# Side-chain swaps in an antibody Fv against a phage ABA sandwich domain

The surface covered by this antibody Fv consisted of β-strands, their adjoining loops and one face of a helix, and it offered a mixture of charged and nonpolar side chains. It belonged to a phage ABA sandwich domain-containing protein from Pseudomonadota.

Target sequence: MDDRELLELAAKAAGIVVQWKEDGRSFQVVRGLPFTWNPLTDDGDALRLAAGLCLNVLSSEACVVVEDEKGVECIEYFYGPEDYTSGWRRAIVRAAAAIGRAM

Starting Fv: VH: QVQLQQSGPRLVRPSQTLSLTCAISGDSSRVSVNIWSWIRQSPSRGLEWLGRTFSDSRIPNKYAVSVESRITVNPDTSRNQFTLQLNSVTPEDTALYYCARRNYEYSYGNVFAYWGQGTLVTVSS VL: QSALTQPASVSGSPGQSITISCTGTSSDVGAYDFVHWYQQHPDKAPKVLLYEVDKRPSGVSSRFSGSKSGNTASLTISGLQAEDQADYHCQSKGRGARSVFGGGTKLTVL

Computed backbone of the complex, before any changes:
């Protein structure tokens, strides 16, 4: 599943209407103003996505597990410290996308 | 190939603790953390998931509600093993016990791709 | 009993198609696409047959297919063969990412 599909499904889960530029950048419009929205690359967008969906984030030195109470569970493995925050964002987006796909 | 080899007693008295070990071998260079589970099988209940642990103990274990008060699953990373302990057993705990491992590529669920050989445990006086 | 309901047995003749059902609730089978199927021959451990409703691992015949509607998942075996005689188990995720299994279905090939 490519990143655009992941973001569209995650937005669906969060009740966000996502818009796309021709260069692939993603935005949401809040009160008539455009804001970049990409929880794969932005820590704040990822945190707000996880919080809004009540996702549990469980982390260790080797992986992160993101889950909800209904049975969603996404795991991202780390191959070094550089992967920690990107792994967290990706696990959160994948969990949100699984929710959005089921909607 | 990941291989799971089980060991432990085959006869346990009521009220005692059932203890089984699953030894892990094989090369999995892409994954440093695995999710390990115990599953049992009986004619009356079929397959029954009992619980899981991560090889990294910082992630909390999960157990089936039916056994939650009596069960512990622990990794032993120094020996590439993990154990099941089920306290206060009754004859209803008689079953074929499997250890199992989830494949990381099935990231949305507990898909058990690798199974031990099974250990038939009888709980009887 | 088991958390998910499967028929205790089904039968069919070689070449026929058969379907095995797996019924749960809106909290497990009905919640997400986390329904899996296992084939188990006598004295063997279960083997993954389908995962996430309809996905086949490498090496599994396209004669095996899956679907889900509401709280019921289905396994369909087309072109039934003698080697398909086995027990079939469904599994779903439930609350808190716990796993639940069906009671199993014995398939007899006549």
């Amino acid at each position: 599943m490519d990143d655009r599909e992941l973001l569209e499904l995650a937005a669906k889960a969060a009740g966000i209407v996502v818009q796309w530029k021709e260069d692939g950048r993603s935005f949401q419009v809040v009160r008539g103003l455009p804001f970049t929205w990409n929880p794969l690359t932005d820590d704040g967008d990822a945190l707000r996505l996880a919080a809004g969906l009540c996702l549990n984030v469980l982390s260790s030195e080797a992986c992160v597990v993101v889950e909800d109470e209904k049975g969603v569970e996404c795991i991202e493995y780390f191959y070094g410290p550089e992967d920690y925050t990107s792994g967290w964002r990706r696990a959160i987006v994948r969990a949100a996308a699984a929710i959005g796909r089921a909607m | 190939q990941v291989q799971l080899q089980q060991s432990g007693p085959r006869l346990v008295r009521p009220s005692q603790t059932l203890s089984l070990t699953c030894a892990i071998s094989g090369d999995s260079s892409r994954v440093s953390v695995n999710i390990w589970s115990w599953i049992r099988q009986s004619p009356s209940r079929g397959l029954e998931w009992l619980g899981r642990t991560f090889s990294d103990s910082r992630i909390p274990n999960k157990y089936a509600v039916s056994v939650e008060s009596r069960i512990t699953v622990n990794p032993d990373t120094s020996r590439n093993q993990f154990t099941l302990q089920l306290n206060s057993v009754t004859p209803e705990d008689t079953a074929l016990y499997y250890c199992a491992r989830r494949n990381y590529e099935y990231s949305y669920g507990n898909v058990f791709a690798y199974w031990g050989q099974g250990t038939l445990v009888t709980v009887s006086s | 009993q088991s958390a998910l309901t499967q028929p205790a047995s089904v039968s069919g003749s070689p070449g026929q198609s058969i379907t095995i059902s797996c019924t749960g609730t809106s909290s497990d089978v009905g919640a997400y696409d986390f329904v899996h199927w296992y084939q188990q021959h006598p004295d063997k451990a279960p083997k993954v047959l389908l995962y996430e409703v309809d996905k086949r691992p490498s090496g599994v015949s396209s004669r095996f297919s899956g679907s889900k509607s509401g709280n019921t998942a289905s396994l369909t075996i087309s072109g039934l063969q003698a080697e398909d005689q086995a027990d079939y188990h469904c599994q779903s995720k439930g609350r808190g990412a716990r796993s639940v299994f069906g009671g199993g279905t014995k398939l007899t090939v006549l």

All structures and binding outcomes described here were computed, not measured. Each step was made on the best design so far, the incumbent, and compared with it. Numbering is sequential along each chain. Binder residues are marked heavy or light, and all others belong to the target.

## Step 1: light Y32F

The light Y32F variant was predicted to bind more strongly than the start, which could not be placed reliably on the target. In CDR-L1, the phenylalanine lay against target K70, G71 and V72 and the helical A98 and A102. This largely nonpolar patch plausibly suited a ring, although the contacts did not reveal why removing the hydroxyl helped. The swap was kept.

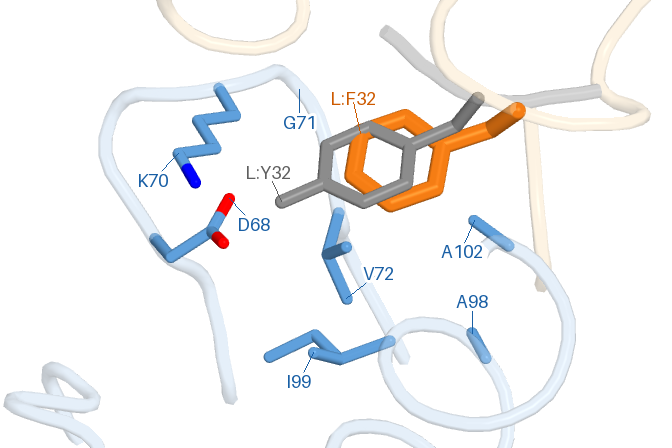
Light Y32F near target K70, V72, A98 and A102, with the old side chain gray, the new one orange and target residues blue. Throughout, dashed lines are the polar contacts of just the one model drawn; the description keeps to bonds found in a majority of the models.

## Step 2: heavy R102N

The binder with heavy R102N was expected to bind far less avidly than the incumbent. The CDR-H3 arginine had formed a salt bridge with target E73, and with asparagine no dependable binding mode emerged. A shorter, neutral amide presumably could not replace that charge pairing, and arginine stayed.

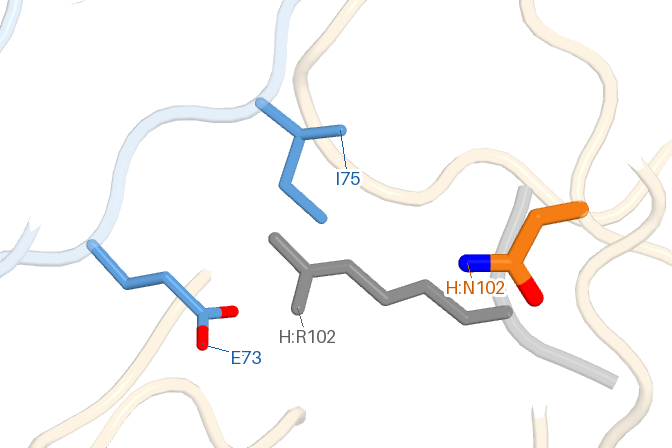
Heavy R102N beside target E73 and I75.

## Step 3: heavy R30S

Heavy R30S was predicted to render the binder far less potent at binding. The CDR-H1 arginine had only grazed target Y79, yet serine left the Fv without a reliable placement. So slight a contact did not explain the loss. The swap was dropped.

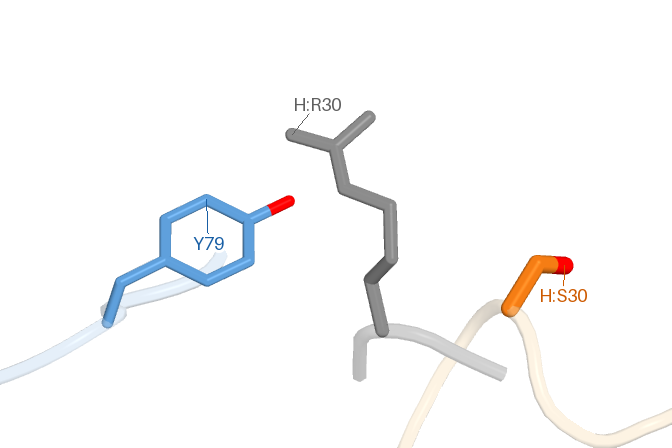
Heavy R30S beside target Y79.

## Step 4: heavy S32K

Binding was modelled for heavy S32K, which helped. In CDR-H1, serine had brushed target A62, while the longer lysine also just reached F78. Elsewhere, heavy I59 settled against target S59, so the benefit may have been partly indirect. Lysine was carried forward.

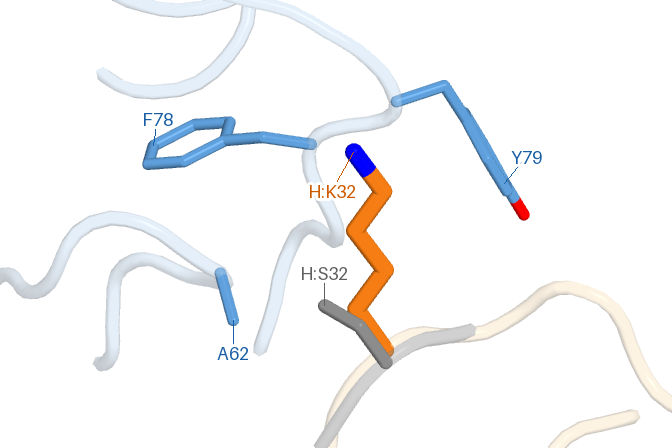
Heavy S32K with target A62, F78 and Y79.

## Step 5: light F32V and light K93E

With light F32V and light K93E in place, predicted binding was far worse. The phenylalanine had rested on target K70, G71, V72 and A102, and the CDR-L3 lysine had skimmed G71 and E73. The variant's position was uncertain. Valine may have covered too little of the patch, or glutamate may have repelled E73, but the effects could not be separated. Neither swap was kept.

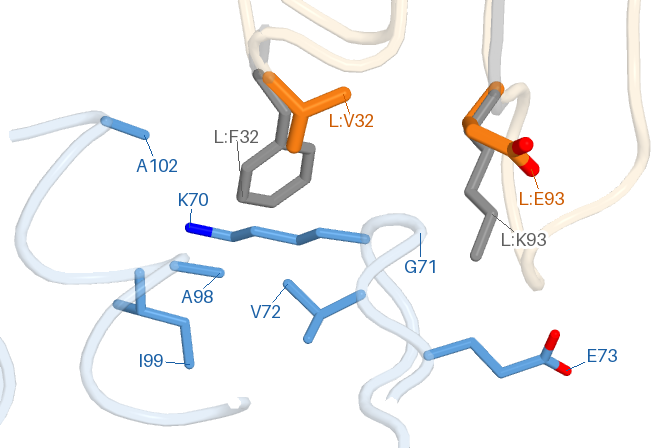
Light F32V and light K93E laid onto the earlier design's pose, near target G71, V72, E73 and A102.

## Step 6: light F32Y

The light F32Y variant was predicted to bind about as strongly as the incumbent. Tyrosine kept the contacts with target K70, V72 and A102, exchanged G71 for I99 and hydrogen-bonded to D68. The advantage of phenylalanine in step 1 thus did not recur in this background, although it remained in place.

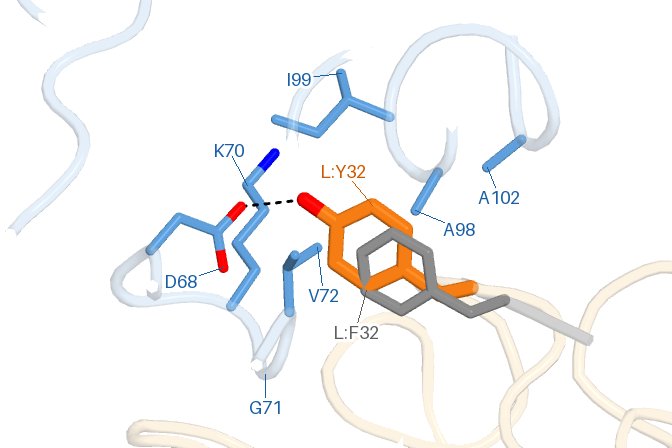
Light F32Y with target D68, K70, V72, I99 and A102.

## Step 7: heavy R58S

The binder with heavy R58S was expected to bind more avidly than the incumbent. The CDR-H2 arginine had leaned on target S60, which serine scarcely reached. Heavy D56 also lost its hydrogen bond to S60, and heavy I59 its contact with S59. These losses did not explain the gain, though a small residue may have fitted more easily beside the target loop. Serine joined the incumbent.

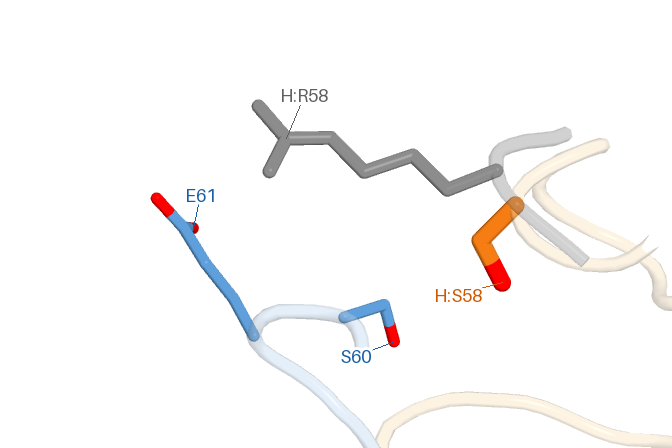
Heavy R58S beside target S60 and E61.

## Step 8: heavy D56L and heavy Y104T

Heavy D56L with heavy Y104T was predicted to make binding far weaker. In CDR-H2, aspartate had lightly touched target S60 and A62, whereas leucine reached only A62. In CDR-H3, threonine preserved tyrosine's contact with Y77. However, heavy Y108 lost its hydrogen bond to the target R94 backbone and its packing against R94 and A98. This loosened hold on the helix may explain the result, though neither swap could be singled out. Both were discarded.

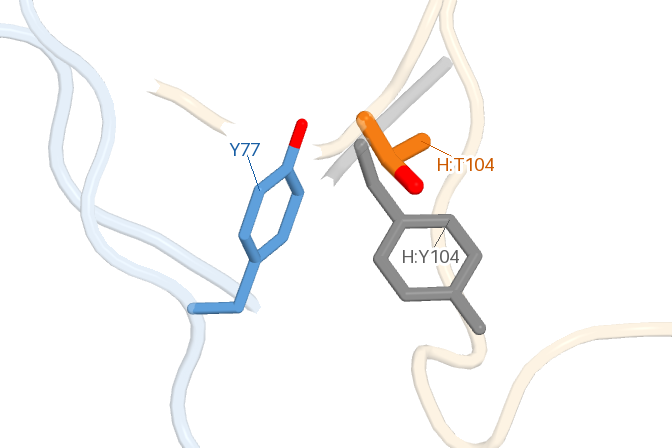
Heavy Y104T beside target Y77.

## Step 9: heavy V31D and heavy R52H

Binding was modelled for heavy V31D with heavy R52H, which hurt it severely. The CDR-H1 valine had nestled against target Y77 and Y79, and the CDR-H2 arginine had formed a salt bridge with E73. No convincing complex remained. Placing a carboxylate against aromatic rings could have been costly, as could giving E73 a shorter, mostly neutral partner. The incumbent stood.

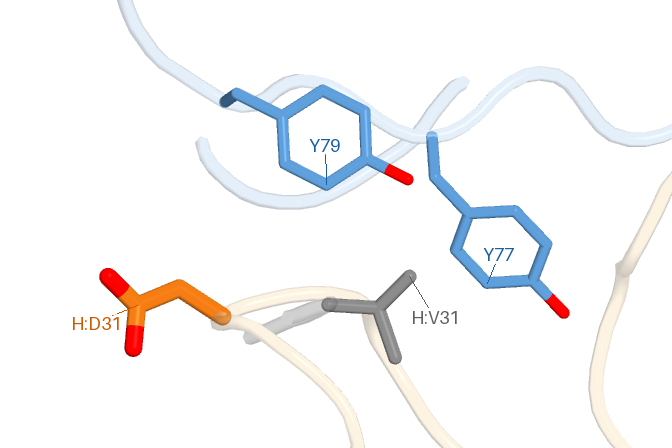
Heavy V31D laid onto the earlier design's pose, beside target Y77 and Y79.

## Step 10: heavy G109S and light A97R

With heavy G109S and light A97R in place, computed binding was far worse. The CDR-H3 glycine had just met target E73, and the CDR-L3 alanine had fitted against G71 and E73. The variant could not be positioned with confidence. Either larger side chain might have crowded this region, despite arginine's complementary charge, and both were set aside.

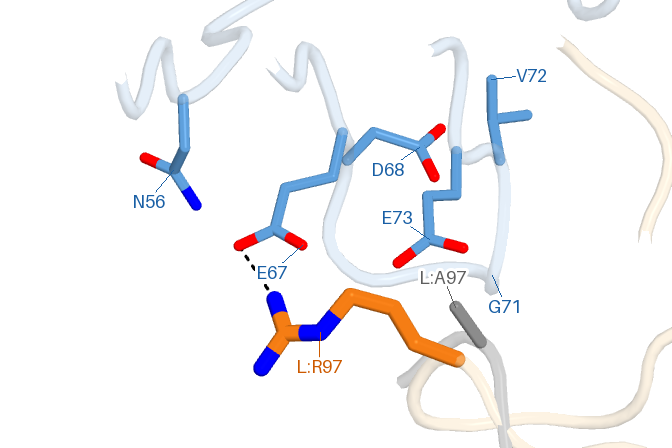
Light A97R among target E67, D68, G71 and E73.

## Step 11: heavy I35V and light K93S

The variant with heavy I35V and light K93S was predicted to bind more strongly. In CDR-H1, valine kept isoleucine's marginal contact with target I75 and Y77. In CDR-L3, the lysine's salt bridge to E73, present by this stage, gave way to a hydrogen bond from serine to the G71 backbone. Heavy S58 also gained a hydrogen bond to target S60. The lysine may have been dispensable because the heavy chain supplied other partners for E73. Both swaps were kept, their separate contributions unknown.

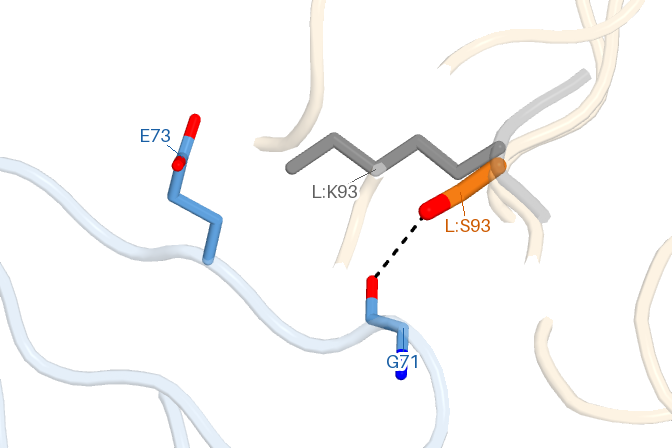
Light K93S beside target G71 and E73.

## Step 12: light F32Y

The new incumbent was expected to bind about as avidly with light F32Y as without it. Either ring covered target K70, G71, V72, I99 and A102, while tyrosine gave up A98 and hydrogen-bonded to D68. Heavy R102 gained a hydrogen bond to the E73 backbone, but light K55 approached the similarly charged target R101. Gains and costs may have cancelled, and phenylalanine stayed.

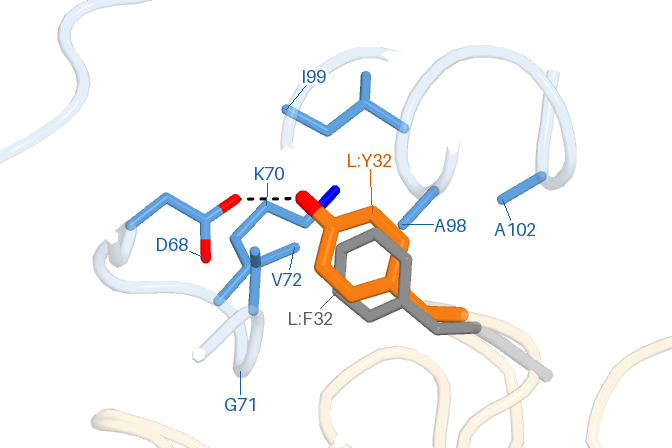
Light F32Y among target D68, K70, V72, A98 and I99.

## Step 13: heavy Y104P

Heavy Y104P was predicted to leave the binder about equally potent at binding. Proline lay against target Y77 as tyrosine had, suggesting that this CDR-H3 position did not require an aromatic ring. The swap was not adopted.

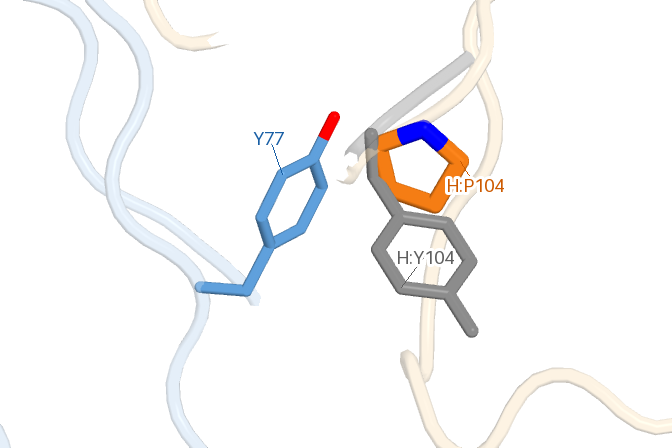
Heavy Y104P beside target Y77.

## Step 14: heavy K32P

Binding was modelled for heavy K32P, which neither helped nor hurt appreciably. Lysine had skirted target A62, F78, Y79 and G80, whereas proline sat firmly against A62, Y77 and Y79. Heavy I59 gained contact with target C63, but heavy R30 left Y79 and heavy V31 left both tyrosines. CDR-H1 apparently traded one set of contacts for another, and lysine was retained.

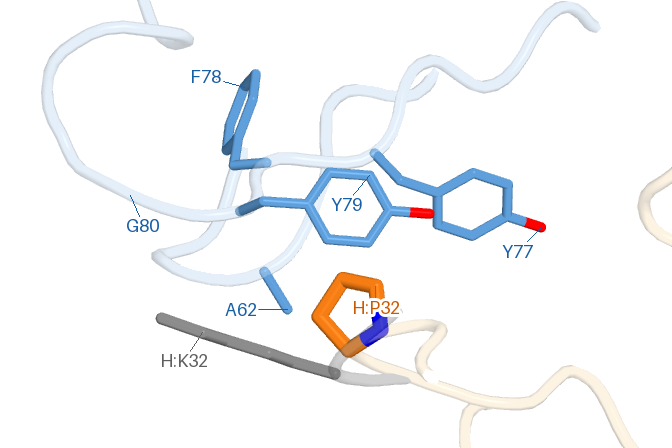
Heavy K32P with target A62 and Y77 through G80.

## Step 15: light S93T

With light S93T in place, predicted binding was much the same. Serine's hydrogen bond to the target G71 backbone was replaced by packing against that residue, so either small side chain seemed acceptable. Serine remained.

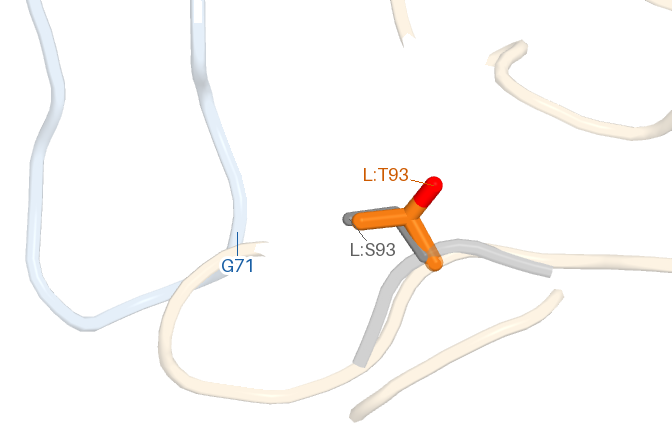
Light S93T beside target G71.

## Step 16: heavy K32D and heavy Y104L

The variant with heavy K32D and heavy Y104L was predicted to bind far less strongly. Of lysine's faint contacts, aspartate kept only target A62, and leucine lost tyrosine's steady hold on Y77. Heavy R30 parted from Y79 and heavy V31 from both Y77 and Y79, although heavy D56 regained its hydrogen bond to S60. Unlike in step 14, nothing replaced the packing on the target tyrosines, which may explain why the pair fared poorly. Both swaps were rejected.

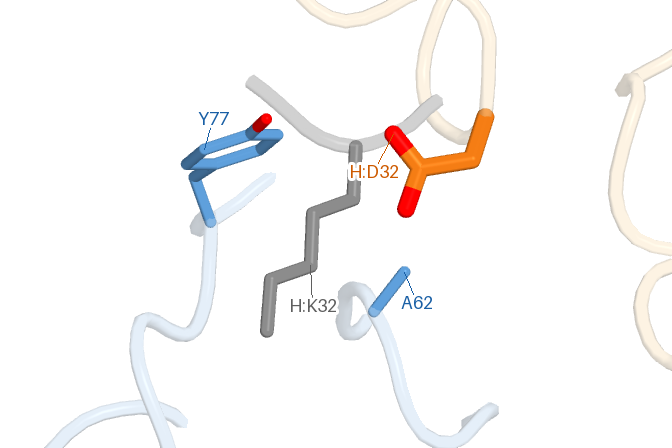
Heavy K32D near target A62 and Y77, with the old binder laid onto the new pose.

## Step 17: light G96N

The binder with light G96N was expected to bind about as avidly as the incumbent. Either CDR-L3 residue formed a backbone-to-backbone hydrogen bond with target E69, which presumably made the side chain matter little. Glycine was kept.

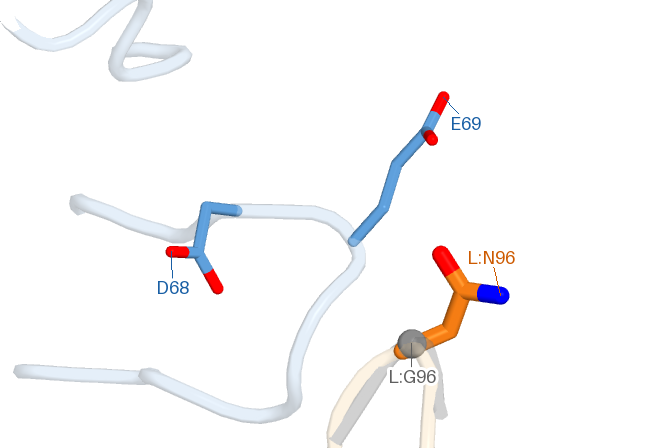
Light G96N beside target D68 and E69.

## The final design

The best design carried light Y32F, light K93S, heavy S32K, heavy I35V and heavy R58S. Its predicted binding was far better than that of the start, and its interface was modelled with confidence.

Final Fv: VH: QVQLQQSGPRLVRPSQTLSLTCAISGDSSRVKVNVWSWIRQSPSRGLEWLGRTFSDSSIPNKYAVSVESRITVNPDTSRNQFTLQLNSVTPEDTALYYCARRNYEYSYGNVFAYWGQGTLVTVSS VL: QSALTQPASVSGSPGQSITISCTGTSSDVGAFDFVHWYQQHPDKAPKVLLYEVDKRPSGVSSRFSGSKSGNTASLTISGLQAEDQADYHCQSSGRGARSVFGGGTKLTVL

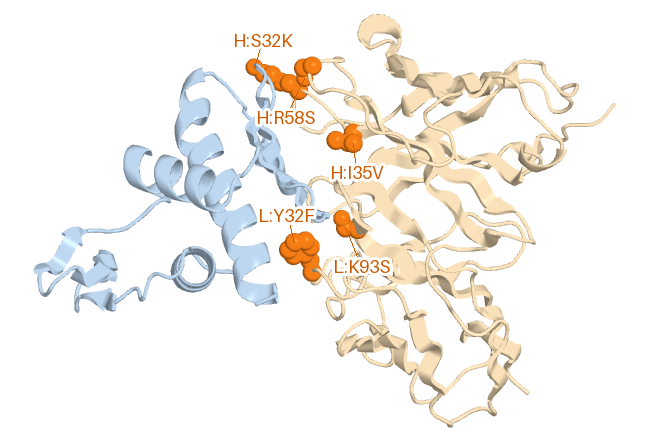
The whole final complex, with the target pale blue, the binder pale orange and side chains that differ from the start as orange spheres.

## What the target wants from a binder

The predictions favored positive partners for target E73. Heavy R102 was the one tested alone, and heavy R52 and framework heavy K62 also formed salt bridges there. They also favored nonpolar cover over the strands and adjoining loops, with heavy F54 and heavy I59 around V65, and heavy V31, heavy V33 and heavy Y104 around Y77. Aromatic residues met the helix: heavy Y108, light F34 and light position 32, where tyrosine matched phenylalanine in later designs.

Small residues were favored at heavy 58 (serine) and appeared to suit light 93 (serine or threonine). Heavy 30 preferred arginine to serine, while heavy 32 and heavy 104 each tolerated proline.

The clearest changes to avoid were the losses of arginine at heavy 30 and heavy 102. On the less certain evidence of paired swaps, the predictions also disfavored acidic residues at heavy 31, heavy 32 or light 93, extra bulk at heavy 109 or light 97, and changes that drew heavy Y108 off the helix or left the target tyrosines uncovered.